Designing a minibinder against a RelE/ParE family toxin

The target is a bacterial toxin from a type II toxin-antitoxin system: MAYRVDISIPALADAEDAYFWVKHHSPTTAGDWYEGLLSAINSLENSPLRCPLAPENADVTLEVRQLLYGKRQQQYRVLFGIEYDDEAGEQIVRVYRIWHSARRKATAEDIKEGHVKQGP

The starting design is a 65-residue minibinder: DKAEKYREEARKAAEEYNSPQAQFLVKLFERILERFEDSGSFDDDELSELFFSFLKAVQKIIRRQ

Co-folded model of the target and the binder:
Amino acid sequence: MAYRVDISIPALADAEDAYFWVKHHSPTTAGDWYEGLLSAINSLENSPLRCPLAPENADVTLEVRQLLYGKRQQQYRVLFGIEYDDEAGEQIVRVYRIWHSARRKATAEDIKEGHVKQGP
Amino acid sequence: DKAEKYREEARKAAEEYNSPQAQFLVKLFERILERFEDSGSFDDDELSELFFSFLKAVQKIIRRQ
Repeated sequence: MAYRVDISIPALADAEDAYFWVKHHSPTTAGDWYEGLLSAINSLENSPLRCPLAPENADVTLEVRQLLYGKRQQQYRVLFGIEYDDEAGEQIVRVYRIWHSARRKATAEDIKEGHVKQGP
Repeated sequence: DKAEKYREEARKAAEEYNSPQAQFLVKLFERILERFEDSGSFDDDELSELFFSFLKAVQKIIRRQ
């Protein structure tokens, strides 16, 4: 069964920041890196449960999984969960954050920002 | 304006394939393009590379269909 993959506003901002970080450090490879990131995120439409629980899961109430993309200095963690989408009436894959692997663990607040589709 | 043309072409490509993932790719492309425009530090070669990387990502989604 294929899931619809929805990228949260914070995760879109994270992906944008990641692109410019990679372009600053590896300008000739940033395009291919960008394509690969998008393909990796899209792969979550199939079998997203193959991805292990993220370390953040111990500290948050949402089930958070991670997909690793990239290598070495360019490795990013795609933090996501499977959620019920009220508008579609179905479960979806929601990408909460896309953070560099060297970055600190996300807090419950960081994940909550990627979970909430609209503010109160 | 080349940025506006690329923006229109990206939206058209995503709509033609009618894929939710392609629509999110368009949103990301548009955010990156807007940041280039806001900074005032972009060139046509960088825009072309970004646009073709976007097209390659969309084509990979379609081939999986």

The site is mostly helical, running along target residues Leu12 to Lys23 and Gly31 to Glu45, with Arg4, Val5 and Ile7 alongside. It mixes hydrophobic residues such as Tyr19, Phe20, Tyr34 and Leu38 with charged ones such as Glu16, Asp17, Lys23 and Glu35. The binder meets it with its second and third helices.

Every structure and outcome here is a computed view of the interface, not a laboratory measurement. Each round mutates the parent, meaning the best binder so far, and is compared with it.

1. Is there any predicted benefit from mutating tyrosine 17 to isoleucine in helix 1 and glutamate 49 to glutamine in helix 3, neither of which steadily touches the target? Yes, and the variant becomes the parent. Ile17 makes no steady contact, while Gln49 settles against target Gly31, which binder Ser53 releases. Removing a negative charge near target Asp32 may help, but neither mutation is tested alone.

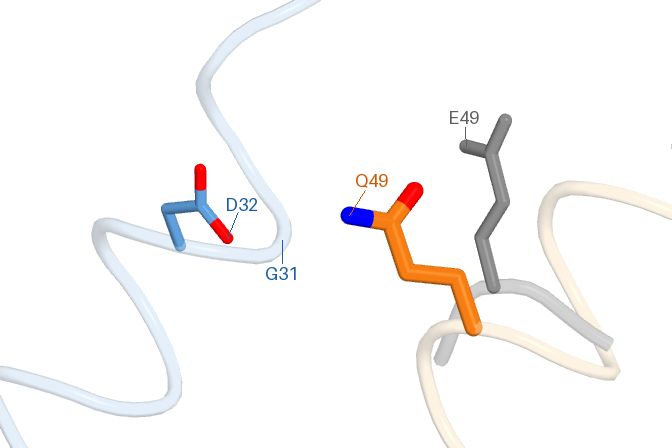
Glutamate 49 to glutamine beside target Gly31 and Asp32, with the old side chain gray, the new one orange and target residues blue. In every panel, a dashed line is a polar contact in that particular model; the text counts only contacts that most of the models share.

2. In helix 2, Phe24 lies against target Ile7, Leu12 and Ile41, and Leu25 against target Leu38. Should mutating phenylalanine 24 to glutamate and leucine 25 to glutamate make binding worse? Yes, it is predicted to be far worse, and the parent stays. No reliable complex emerges, probably because two carboxylates are costly to bury against hydrophobic side chains.

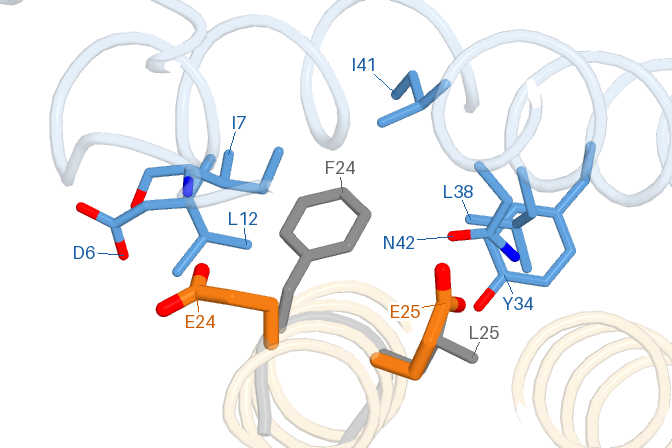
Phenylalanine 24 and leucine 25 to glutamate, laid onto the parent's pose near target Ile7, Leu12, Leu38 and Ile41.

3. In helix 3, Ser53 touches target Tyr34 and Glu35, and Arg64 forms a salt bridge with target Glu45. Do serine 53 to isoleucine and arginine 64 to serine make a weaker binder? No, a stronger one is predicted, and both mutations carry forward. Ile53 covers target Gly31, Tyr34 and Glu35, while Ser64 only grazes Glu45. Isoleucine plausibly fills the space over the glycine, though the credit belongs to the pair.

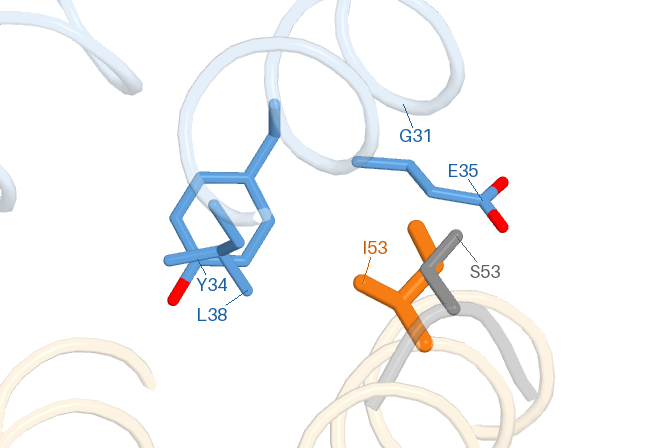
Serine 53 to isoleucine among target Gly31, Tyr34, Glu35 and Leu38.

4. Binder Leu50 rests on target Tyr19 and Tyr34, and Lys60 hydrogen-bonds to target Ser39. Are leucine 50 to glutamate and lysine 60 to alanine a gain, a loss or neutral? They are a large predicted loss, with no dependable pose, and are dropped. A charge against two aromatic rings is the likelier culprit, but the missing hydrogen bond may contribute.

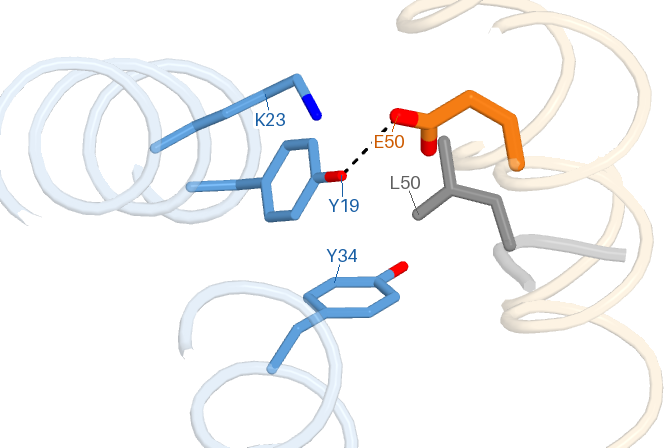
Leucine 50 to glutamate near target Tyr19, Lys23 and Tyr34.

5. What would you expect from arginine 31 to glutamate, where the helix 2 arginine touches target Ala13 and pairs with target Glu16? Expect much weaker binding, so the parent stands. The binder has no convincing placement, probably because reversing the charge turns attraction to Glu16 into repulsion.

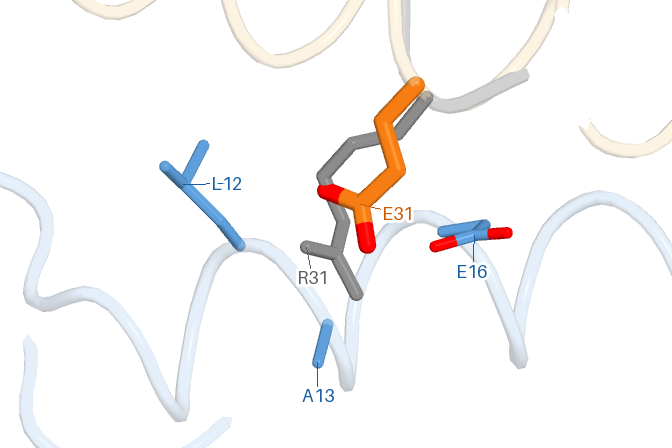
Arginine 31 to glutamate, laid onto the parent's pose by target Leu12, Ala13 and Glu16.

6. Can isoleucine 53 to tyrosine, at the contact with target Gly31, Tyr34 and Glu35, be regarded as beneficial? No, it is predicted to be detrimental, and isoleucine stays. Tyr53 keeps those partners and adds a hydrogen bond to target Asp32, but binder Glu46 loses its hydrogen bond to target Tyr19. The bulky ring may shift helix 3, so an added contact need not mean a better fit.

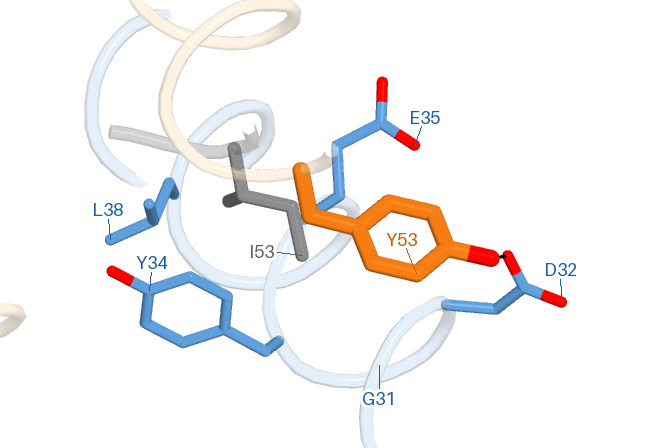
Isoleucine 53 to tyrosine beside target Gly31, Asp32, Tyr34 and Glu35.

7. In helix 2, Leu28 nestles among target Leu12, Ala15, Glu16 and Tyr34, while Arg35 touches target Phe20 and forms salt bridges with Glu16 and Asp17. Is there any benefit from leucine 28 to isoleucine with arginine 35 to methionine? None: the pair is a severe predicted liability, leaves the pose uncertain and is discarded. Methionine cannot make salt bridges, and isoleucine's branch near the backbone may fit poorly. Either could be responsible.

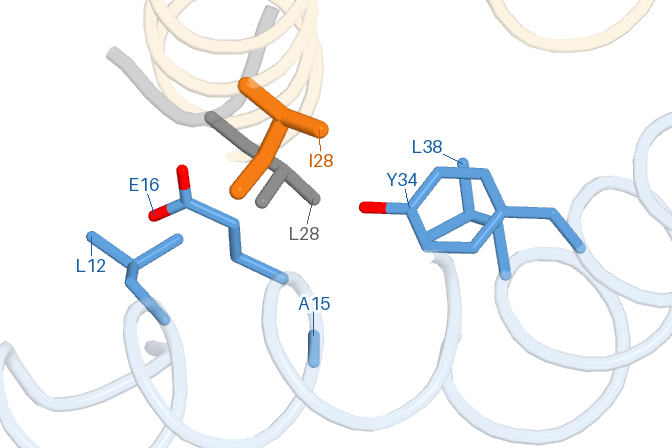
Leucine 28 to isoleucine among target Leu12, Ala15, Glu16 and Tyr34.

8. In the current parent, Phe24 lies against target Asp6. Should phenylalanine 24 to arginine bind worse? Yes, far worse by prediction, with no trustworthy pose, so it is set aside. The aspartate looks like a partner for arginine, and that contact does not explain the result. Nearby target Ile7 and Leu12 may make this a poor place for either charge.

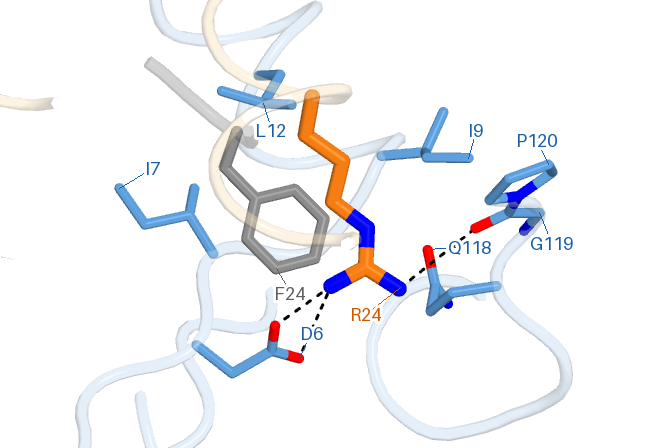
Phenylalanine 24 to arginine near target Asp6, Ile7, Ile9 and Leu12.

9. Does arginine 35 to histidine, at the salt bridges to target Glu16 and Asp17, make a weaker binder? Yes, a much weaker one is predicted, and arginine is retained. No clear binding arrangement remains. Histidine is shorter and mostly uncharged, so it probably cannot serve both carboxylates.

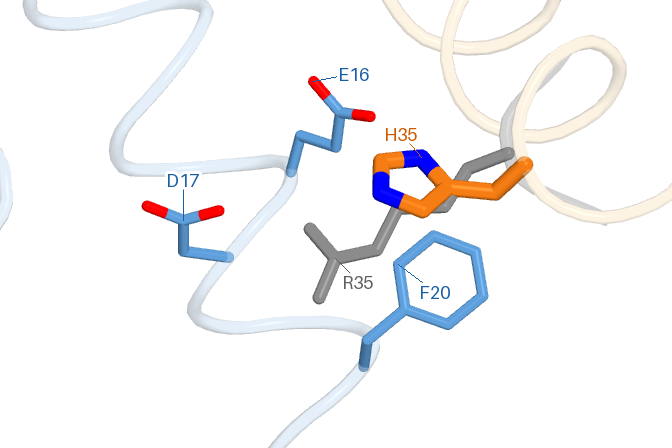
Arginine 35 to histidine facing target Glu16, Asp17 and Phe20.

10. Binder Glu46, in helix 3, hydrogen-bonds to target Tyr19 and forms a salt bridge with target Lys23. Is glutamate 46 to arginine a gain, a loss or neutral? It is a large computed loss, and the parent is unchanged. The complex becomes uncertain, likely because one positive side chain now faces another.

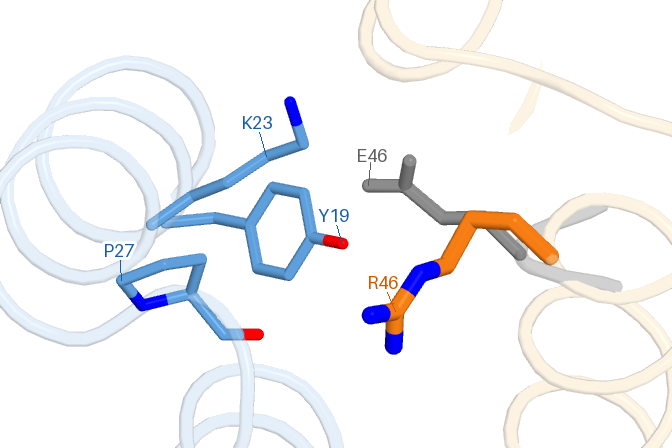
Glutamate 46 to arginine, laid onto the parent's pose near target Tyr19, Lys23 and Pro27.

11. Binder Glu9, in helix 1, has no steady target partner, while Ile53 covers target Gly31, Tyr34 and Glu35. What would you expect from glutamate 9 to glutamine with isoleucine 53 to aspartate? Expect far weaker binding and no settled pose, so neither is kept. Aspartate is the likelier cause, since it removes hydrophobic cover and brings a negative charge near Glu35.

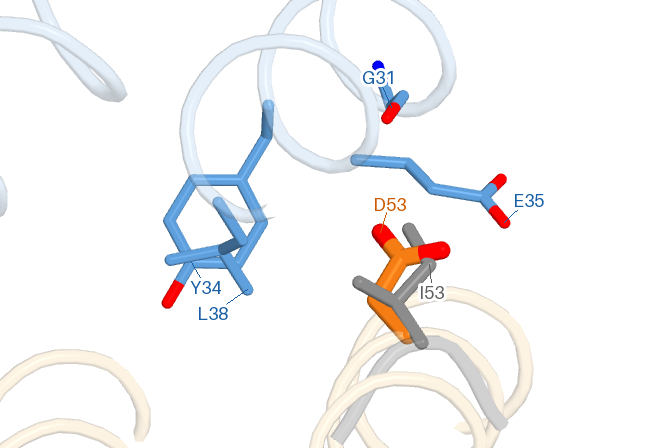
Isoleucine 53 to aspartate, laid onto the parent's pose by target Gly31, Tyr34 and Glu35.

12. Can phenylalanine 36 to leucine, where helix 2 meets target Tyr19, Phe20 and Lys23, be regarded as beneficial? Yes, the predicted benefit is large, and this becomes the parent. Leu36 keeps Phe20 and Lys23 but lets go of Tyr19, and binder Ser41, in the loop, gains a backbone hydrogen bond to Lys23. The smaller hydrophobic side chain may relieve crowding and let the loop approach.

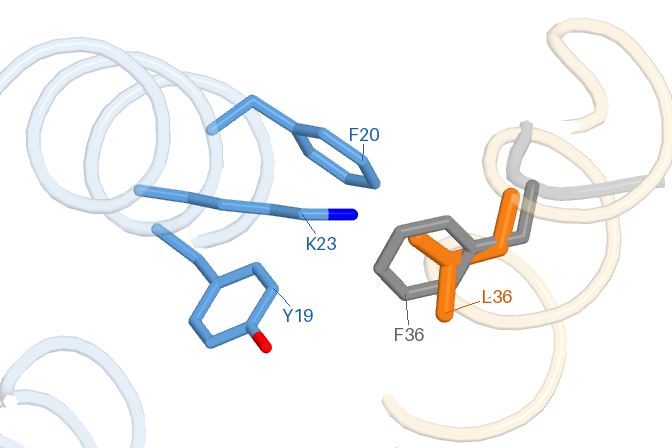
Phenylalanine 36 to leucine against target Tyr19, Phe20 and Lys23.

13. In helix 3, Lys56 pairs with target Glu35, and Ala57 has no steady partner. Is there any benefit from lysine 56 to arginine with alanine 57 to valine? Neither benefit nor harm is predicted, so the parent remains. Arg56 preserves the salt bridge and Val57 reaches target Leu38, but the binder's Ser41 hydrogen bond and its Gln49 contact with target Gly31 disappear. Gains and losses may cancel.

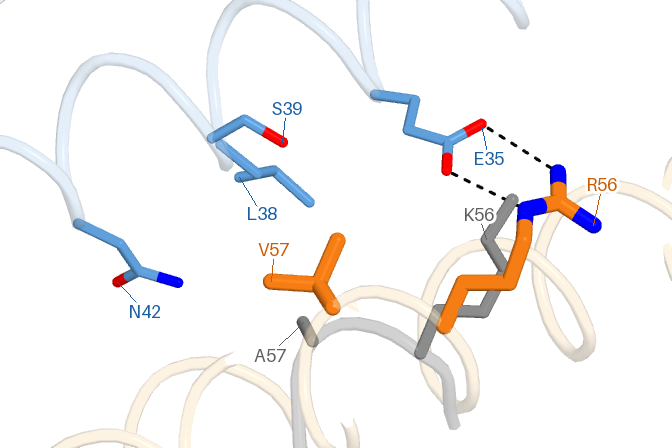
Lysine 56 to arginine and alanine 57 to valine near target Glu35, Leu38, Ser39 and Asn42.

14. Binder Arg31 touches target Leu12 and Ala13 and pairs with Glu16, while Leu36 meets target Phe20 and Lys23. Should arginine 31 to phenylalanine with leucine 36 to valine bind worse? Yes, the prediction is far worse, with no credible pose, and both are dropped. Phenylalanine cannot pair with Glu16, and valine may be too short for its partners, but their effects cannot be separated.

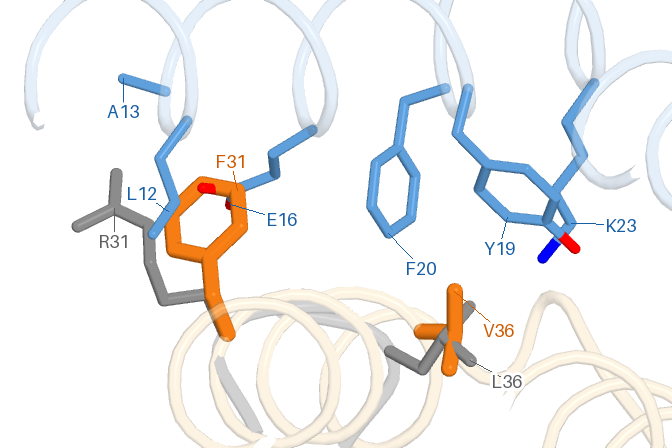
Arginine 31 to phenylalanine and leucine 36 to valine, laid onto the parent's pose near target Leu12, Glu16, Phe20 and Lys23.

15. Does lysine 56 to alanine, at the salt bridge with target Glu35, make a weaker binder? No, predicted binding is about the same, and the parent keeps its lysine. Ala56 has no steady target contact, which suggests that this bridge contributes little, perhaps because it is exposed to water.

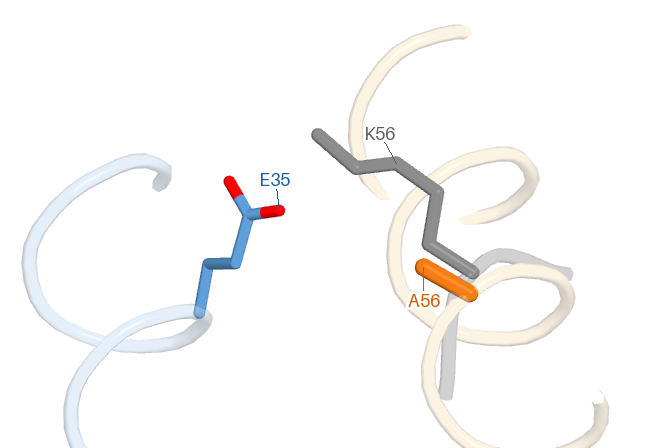
Lysine 56 to alanine opposite target Glu35.

16. Binder Arg35 pairs with target Glu16 and Asp17, and Lys56 with target Glu35. Are arginine 35 to methionine and lysine 56 to glutamate a gain, a loss or neutral? They are a large predicted loss, giving no reliable complex, and are not adopted. Every replacement of Arg35 has fared badly, which points to its lost charge, though Glu56 may also repel Glu35.

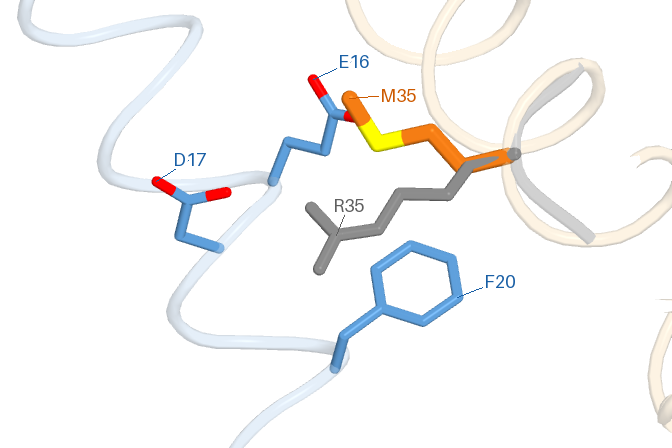
Arginine 35 to methionine, laid onto the parent's pose by target Glu16, Asp17 and Phe20.

17. Binder Gln49 touches target Gly31 and hydrogen-bonds to Asp32, next to where Ile53 covers target Gly31, Tyr34 and Glu35. What would you expect from glutamine 49 to lysine with isoleucine 53 to phenylalanine? Expect much weaker binding, so the parent holds. Phe53 keeps the same partners, but Lys49 finds none, and binder Ser64 loses a hydrogen bond to target Glu45. As with tyrosine, the ring may be too bulky, although the loss of Gln49's contacts could matter too.

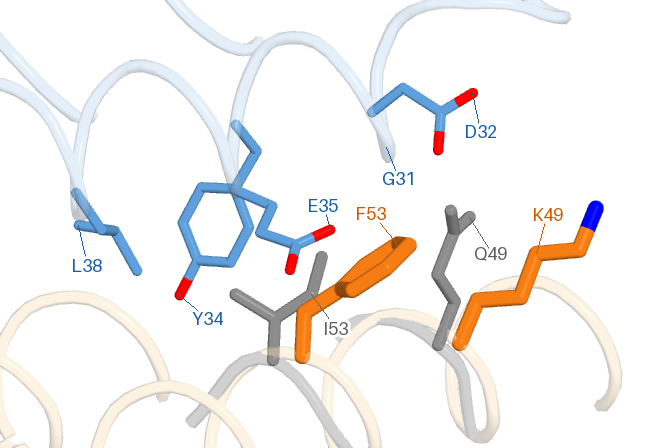
Glutamine 49 to lysine and isoleucine 53 to phenylalanine near target Gly31, Asp32, Tyr34 and Glu35.

18. In helix 2, Phe24 now rests on target Ile7 and Leu12, while Phe29 has no steady target contact. Can phenylalanine 24 to serine with phenylalanine 29 to leucine be regarded as beneficial? Yes, the pair is predicted to help and is kept. Ser24 only brushes Ile7 and Leu12, and Leu29 stays off the target, so the contacts do not explain the gain. Position 24 seems able to do without its ring when the replacement is small and uncharged.

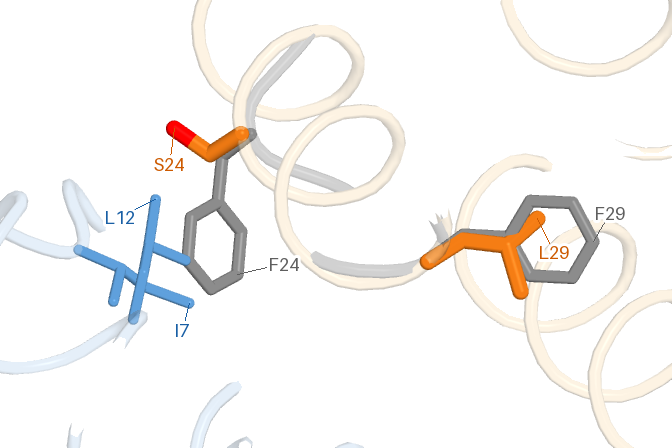
Phenylalanine 24 to serine and phenylalanine 29 to leucine, with target Ile7 and Leu12.

The best design comes from round 18 and carries Ile17, Ser24, Leu29, Leu36, Gln49, Ile53 and Ser64. It is predicted to bind far better than the start, with a confidently modelled interface.

Its sequence is: DKAEKYREEARKAAEEINSPQAQSLVKLLERILERLEDSGSFDDDELSQLFFIFLKAVQKIIRSQ

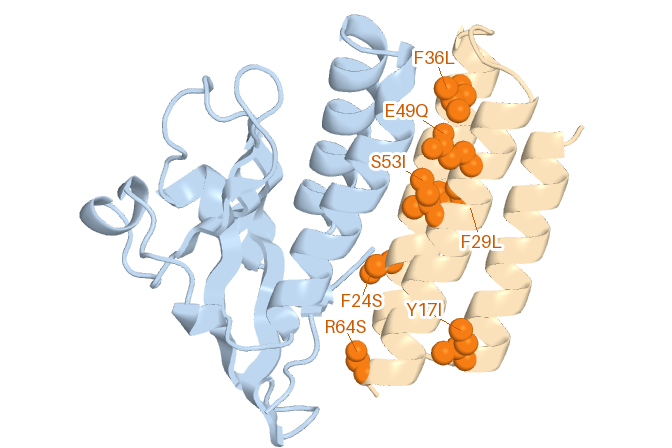
The whole final complex, with the target pale blue, the binder pale orange and side chains that differ from the start as orange spheres.

For this target, the predictions favor matched charges around a hydrophobic center. Binder Arg31 and Arg35 supply long, positive side chains for target Glu16 and Asp17, while binder Glu46 supplies a negative one for target Lys23 and also bonds to Tyr19. By contrast, the bridge from binder Lys56 to target Glu35 appears dispensable.

In the center, binder Leu28, Ile32 and Leu50 meet target Tyr34 and its neighbors, and Leu25 meets target Leu38, though none is tested alone. Medium-sized aliphatic side chains are favored at binder position 36, against target Phe20 and Lys23, and at 53, over target Gly31. Neutral Gln49 appears to suit target Asp32.

The predictions argue against replacing Arg31, Arg35 or Glu46 with neutral or opposite charges where these were tried, and against aromatic rings at 36 or 53. They also disfavor a charge at 24 and, on the evidence of paired mutations, acidic residues at 25, 50 or 53.